# Designing a minibinder for a Halomonas GreA/GreB domain protein

The target is a transcription elongation factor GreA/GreB C-terminal domain-containing protein from Halomonas.

Target sequence: MSRAFTREDDERPEAPPERAISDQPNYMTQRGYEAMQRQLAVLQQRREVLMGSEALERESDLALVERDIRYYNARLASAIVVPPQSTAPEQVAFGTRVHFEDEKGNTHCYRIVGEDEALASADEQPEHTTRLLSWASPLARALMRSSVGDRVVWPRPSGNLEIEVTAIES

Starting binder: GEEEEEEKKEEIKRLQRKLIRLHQMEDQLLQELVALREELYENDDDEEKREEIEEKMEELREALKDVRQMIEIVRAQLQSI

A model of the two together, with the target as the first chain:
């Protein structure tokens, strides 16, 4: 192998940076957990294909796939899977879909999910899917344990806003 | 010759490094989209702010498409060598 990259090889930009692991409790919906398992399986299959490949992009692609496999393995290993509640939950909880109305009369609808499930929809248009709200967000924390008819305060940097829970679904 | 093979090996390594950097850009853009989506939800009651954030998100989605296209171009260049 040529030593043509001697000065640049020492800095090794060829390895992708490791993906950060959240230090929050790793709650997942059942759907989110299964989606993570499917993605891991896809990555493992890609790794097998790349290991047998002679393509010039093999080394860089393999580094990326293996980095992602490490991420998914870590997240799945620490997962706290929360099974779905009954069809008529009494309180907002992890995994529920909550409807609420703000003081201005606007209606809102979110499903409270884990960090990875919320991240997975990041590049999609909001109108195409149910809005997914990370359980750790200030809005989710304000809604947690509330019941239909409850008024809660949404603490925001721009100022508190009063909201009223109007429906809760599984 | 051997000089041409050495230049070809250097070009391959340059393209491989570019591919890694493009994937890092893709990761960064996705993280920025997540951050903007969180900001969008925090401002869901403010129509003017919501529209401003949605415009920024659309710009990032277009940038993401451009990065993904460049990834395919670099892969094609590697395959043609």
């Amino acid at each position: 192998m040529s030593r043509a990259f001697t000065r640049e090889d020492d800095e090794r930009p060829e390895a992708p940076p490791e993906r950060a692991i959240s230090d929050q409790p790793n709650y997942m919906t059942q759907r989110g957990y299964e989606a993570m398992q499917r993605q891991l399986a896809v990555l493992q299959q890609r790794r097998e294909v790349l290991m047998g490949s002679e393509a010039l992009e093999r080394e860089s692609d393999l580094a990326l796939v293996e980095r992602d496999i490490r991420y998914y393995n870590a997240r799945l290993a620490s997962a706290i899977v929360v099974p779905p509640q009954s069809t008529a939950p009494e309180q907002v909880a992890f995994g529920t879909r909550v409807h609420f109305e703000d003081e201005k009369g606007n209606t809102h609808c979110y499903r409270i999910v884990g960090e990875d499930e919320a991240l997975a929809s990041a590049d999609e248009q909001p109108e195409h899917t149910t809005r997914l709200l990370s359980w750790a967000s200030p809005l989710a924390r304000a809604l947690m344990r509330s019941s239909v008819g409850d008024r809660v305060v949404w603490p925001r940097p721009s100022g508190n806003l009063e909201i009223e829970v109007t429906a809760i679904e599984s | 010759g051997e000089e041409e093979e050495e230049e070809k090996k250097e070009e391959i390594k340059r393209l491989q490094r570019k591919l890694i950097r493009l994937h890092q850009m893709e990761d960064q853009l996705l993280q920025e989209l997540v951050a903007l989506r969180e900001e969008l939800y925090e401002n869901d009651d403010d129509e003017e702010k919501r529209e401003e954030i949605e415009e920024k998100m659309e710009e990032l989605r277009e940038a993401l498409k451009d990065v993904r296209q460049m990834i395919e171009i670099v892969r094609a260049q590697l395959q043609s060598i």

All structures and binding effects here are computed and would need confirming by experiment.

## K8R, Q16R, E48K

What do K8R, Q16R and E48K do to the starting design, the first parent?

Result: Computed binding is about unchanged, and the parent stays. In the binder's first helix, R16 keeps glutamine's hydrogen bond to the target's L56 backbone and adds a salt bridge to E59, without evident benefit. R8 only grazes target L56, and position 48 makes no steady contact.

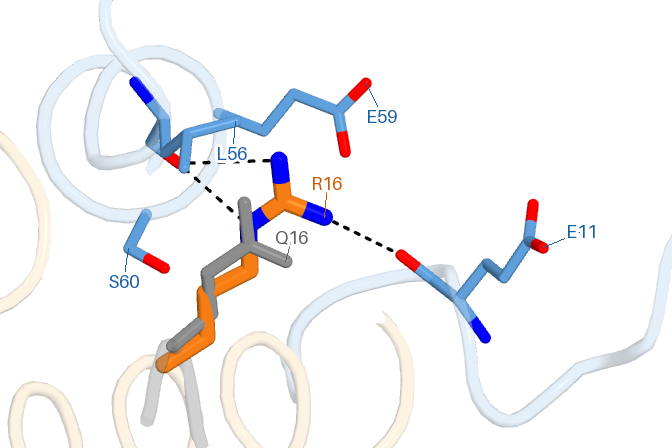
Q16R near target L56, E59 and S60, with the old side chain gray, the new one orange and target residues blue. Here and below, any dashes link polar atoms that lie close in one sampled model; the text counts only contacts that most of the models share.

## Q24N, E38P

How does the first helix take Q24N and E38P?

Result: The design is predicted to bind worse and cannot be placed reliably. Shortening Q24 may weaken its contact with target P17. E38 hardly meets the target, but proline there could disrupt the helix.

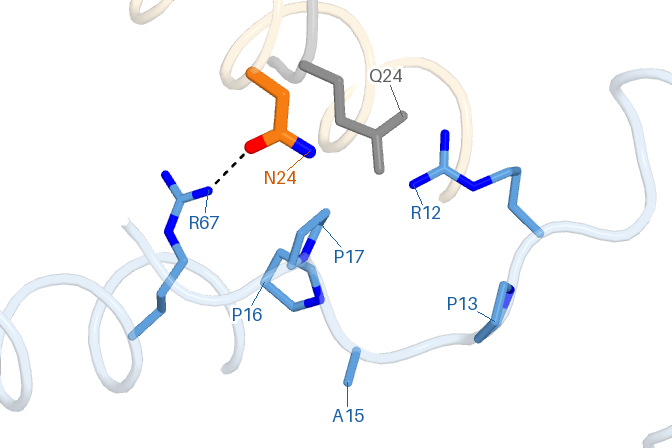
Q24N near target P16 and P17.

## R17K, D27Q, L30I

What follows from R17K, D27Q and L30I?

Result: Computed binding goes down, and the binding mode is uncertain. In the parent, R17 rests on target P13 and L30 on target D123, while D27 forms a salt bridge with target R67. Neutral glutamine cannot supply that charge pairing, one possible cause.

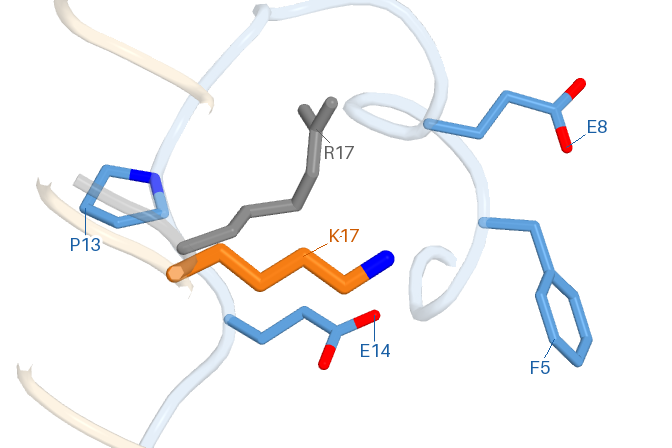
R17K near target P13 and E14.

## Q24F, D44A, D45W

What happens with Q24F and the loop mutations D44A and D45W?

Result: The predicted effect is negative, with no dependable pose. D44 had bonded to target H108, Y110 and R131, and D45 had paired with target R156. Removing both carboxylates may be costly, though the bulkier F24 could also contribute.

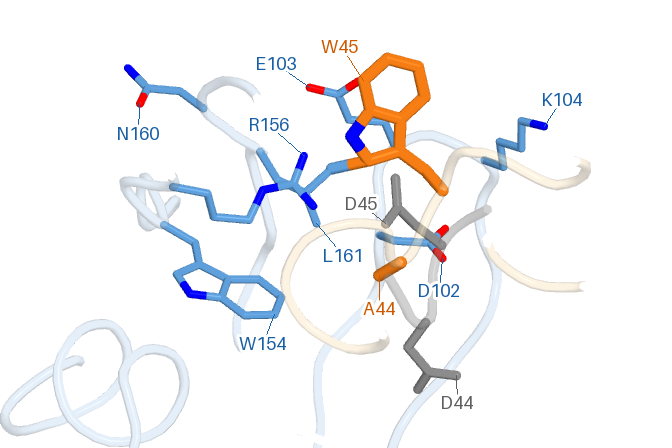
D44A and D45W near target K104, R156 and L161.

## I20L, E42L, R75D

How do I20L, E42L and R75D fare?

Result: This is expected to be a weaker binder, and its placement is unresolved. I20 had nestled against target P16, S60 and L64, and E42 had a backbone hydrogen bond to target R156. In the second helix, R75D puts a negative charge where arginine paired with target D61, possibly turning attraction into repulsion.

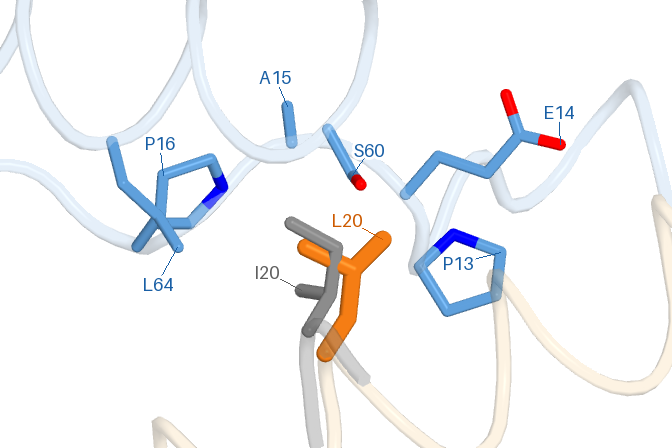
I20L laid onto the parent's pose, near target P16, S60 and L64.

## Q16R, E26K, D44F

What comes of combining Q16R, E26K and D44F?

Result: Computed binding goes up, and this design becomes the parent. Position 44 trades its polar bonds for contact with a largely hydrophobic patch: target F100, H108, L139, W154, L161 and I163. Binder Y41 gains a backbone hydrogen bond to target Y110, while D45 loses one to target K104. Burying the ring is the likeliest explanation, since Q16R appeared earlier without benefit and K26 has no steady contact, but no design isolates it.

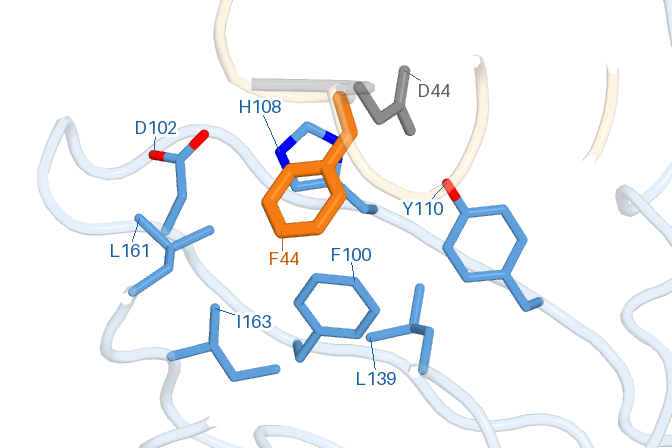
D44F near target F100, H108, L139, L161 and I163.

## R17E, E38L, I81L

Where do R17E, E38L and I81L take the design?

Result: It is predicted to bind far worse, with no trustworthy pose. In this parent R17 lies against target E14, so glutamate there may be repelled. E38 had only a marginal contact, and the terminal I81 had touched target L56.

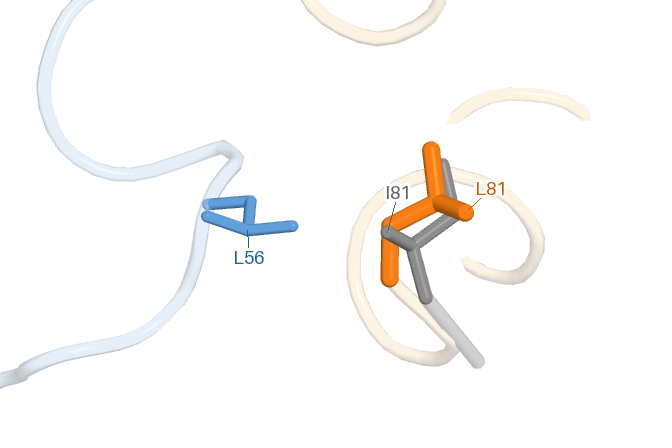
I81L laid onto the parent's pose, beside target L56.

## L19A, D27P, L30E

What is the effect of L19A, D27P and L30E?

Result: Computed binding falls sharply, and the complex cannot be modelled with confidence. L19 was only lightly engaged. P27 removes the charge that paired with target R67 and may kink the helix, while E30 brings an acid to where leucine met the target's acidic D123.

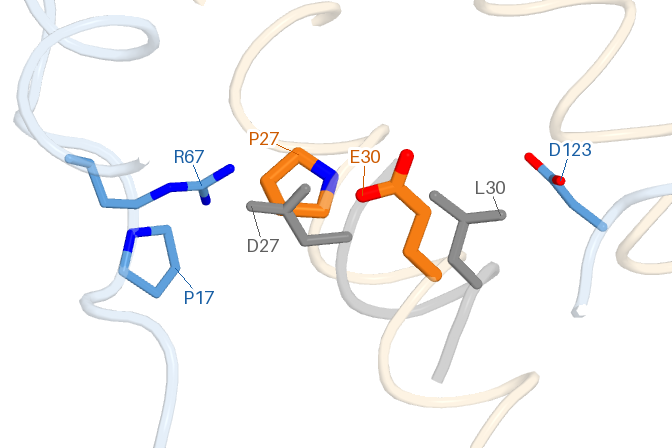
D27P and L30E near target R67 and D123.

## Q24V, L78F

How does the binder respond to Q24V and L78F?

Result: The predicted effect is strongly positive, making this the new parent. V24 still meets target P17, and F78, late in the second helix, still meets target L56 and E57. Binder Q79 loses its hydrogen bond to E57. With the same partners as before, a better nonpolar fit is plausible, but the contacts do not explain the size of the gain.

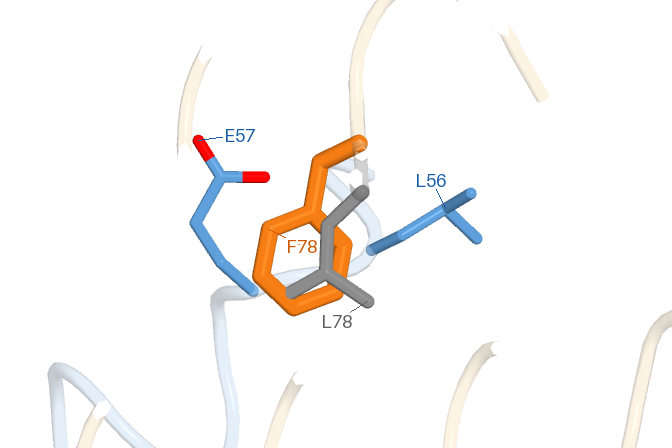
L78F beside target L56 and E57.

## R16Q, E42D, F78L

What if R16Q and F78L restore starting residues, alongside E42D?

Result: A weaker binder is expected. Q16 keeps its hydrogen bond to target L56, and L78 keeps the same partners with a smaller side chain. The shorter D42 no longer reaches target P138, and binder Y41 loses its hydrogen bond to target Y110. The decline fits a preference for F78 without proving it.

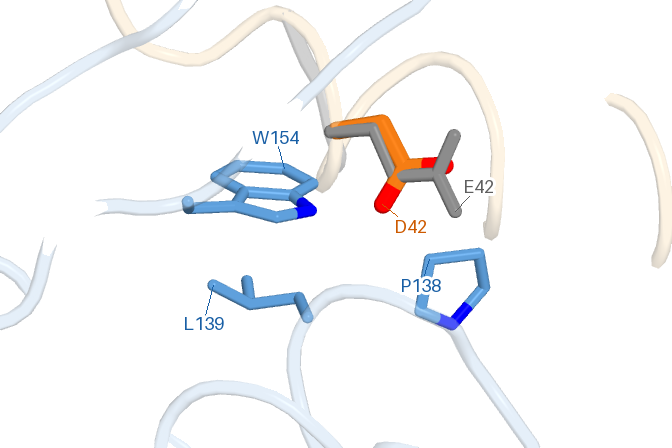
E42D near target P138 and W154.

## K8R, V34N, E52K

What do K8R, V34N and E52K bring?

Result: The design is predicted to bind better and takes over as parent. N34 touches target L119 and A122, as valine did, R8 brushes target L56, and K52 has no steady partner. Nearby, binder R37 exchanges its hydrogen bonds to target S121 for one to the L132 backbone and settles against A118. R16 gains a hydrogen bond to target S60, while I81 leaves L56. These indirect shifts may account for the gain.

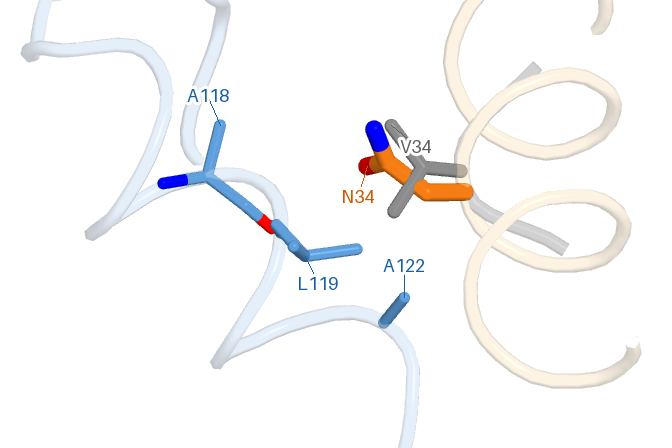
V34N near target A118, L119 and A122.

## Q31H, E38S, Y41W

How do Q31H, E38S and Y41W affect binding?

Result: The predicted effect is strongly negative, and no clear pose emerges. Q31 had touched target L119, and E38 was peripheral. Y41 had fitted against target Y110, R131 and L133, where tryptophan may be too bulky.

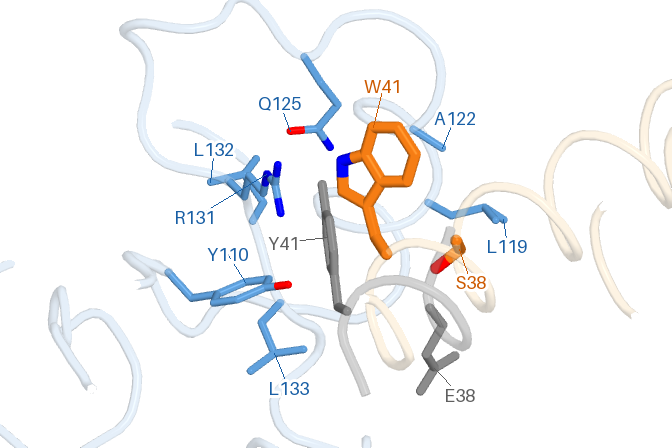
Y41W and E38S near target Y110, R131 and L133.

## R37Y, E42S

What changes with R37Y and E42S?

Result: Computed binding holds about level, so the parent is kept. Y37 touches target A122 but lacks arginine's hydrogen bonds to the A118 and L132 backbones. S42 loses target P138 yet retains W154 and the backbone hydrogen bond to R156. Both positions seem tolerant, unless the effects cancel.

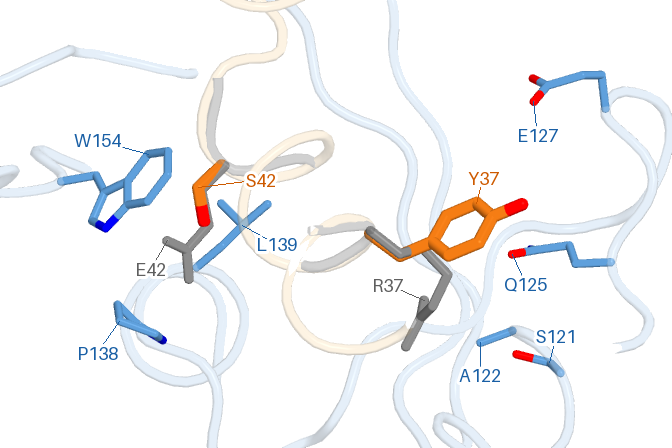
R37Y and E42S near target A122, P138 and W154.

## V24Y, D27E, N34H

What happens when V24Y, D27E and N34H enlarge side chains along the first helix?

Result: Computed binding goes down. Y24 keeps target P17 but loses P16, while E27 preserves the salt bridge to target R67. H34 additionally reaches target A118, and binder R37 shifts from L132 back to S121. Crowding at 24 or 34 may be responsible.

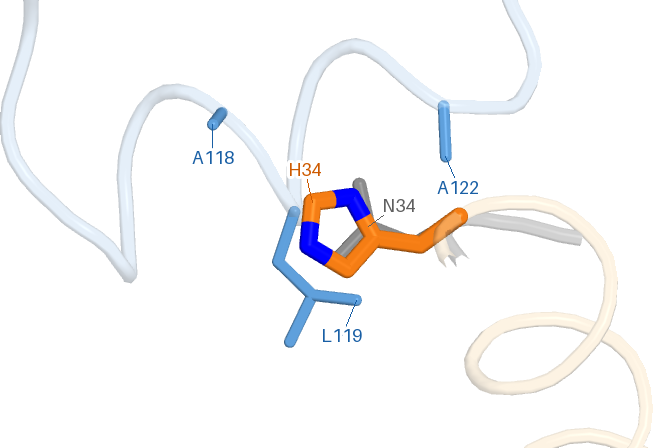
N34H near target A118, L119 and A122.

## R16Q, E38Y, R75K

How does the design fare with R16Q, E38Y and R75K?

Result: It is expected to be a much weaker binder. Q16 loses contact with target P13 and the hydrogen bond to S60, and K75 loses the salt bridge to target D61 while remaining near the positive R46. Binder Y41 also loses its hydrogen bond to Y110. Y38 gains contacts with target L133, S134 and S137, but these apparently do not compensate.

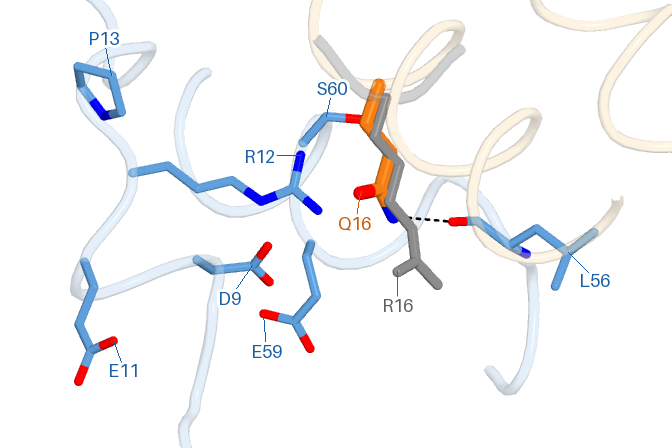
R16Q near target P13, L56 and S60.

## What the predictions favor

The best design carries K8R, Q16R, Q24V, E26K, V34N, D44F, E52K and L78F, and is predicted to bind far better than the start, with a confidently modelled interface.

Final binder: GEEEEEERKEEIKRLRRKLIRLHVMKDQLLQELNALREELYENFDDEEKREKIEEKMEELREALKDVRQMIEIVRAQFQSI

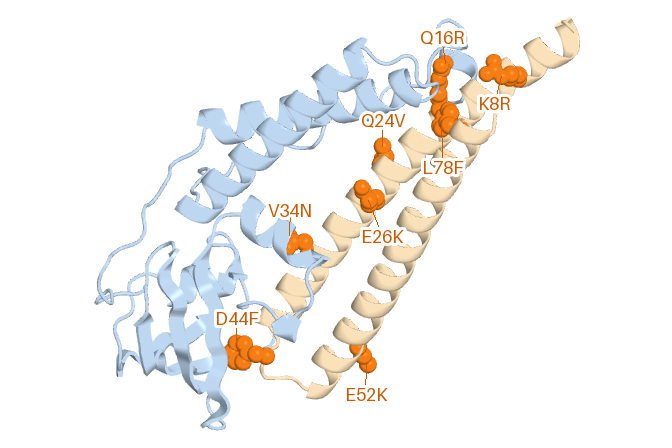
The final complex, with the target pale blue, the binder pale orange and side chains that differ from the start as orange spheres.

Because mutations came in groups, individual preferences are inferences. The predictions favor phenylalanine at binder position 44 for the target's hydrophobic patch around F100, W154 and L161, and at 78 against L56 and E57. They favor compact nonpolar residues at 20 and 24 along the target's P16–P17 loop, tyrosine at 41 beside Y110, and a modest side chain such as asparagine at 34.

They also favor keeping R16 near target L56 and S60, and the salt bridges from binder D27, D45, R68 and R75 to target R67, R156, D123 and D61, respectively. Positions 37 and 42 appear more flexible. Avoid prolines within the first helix, acids at 17, 30 or 75, and large rings at 24.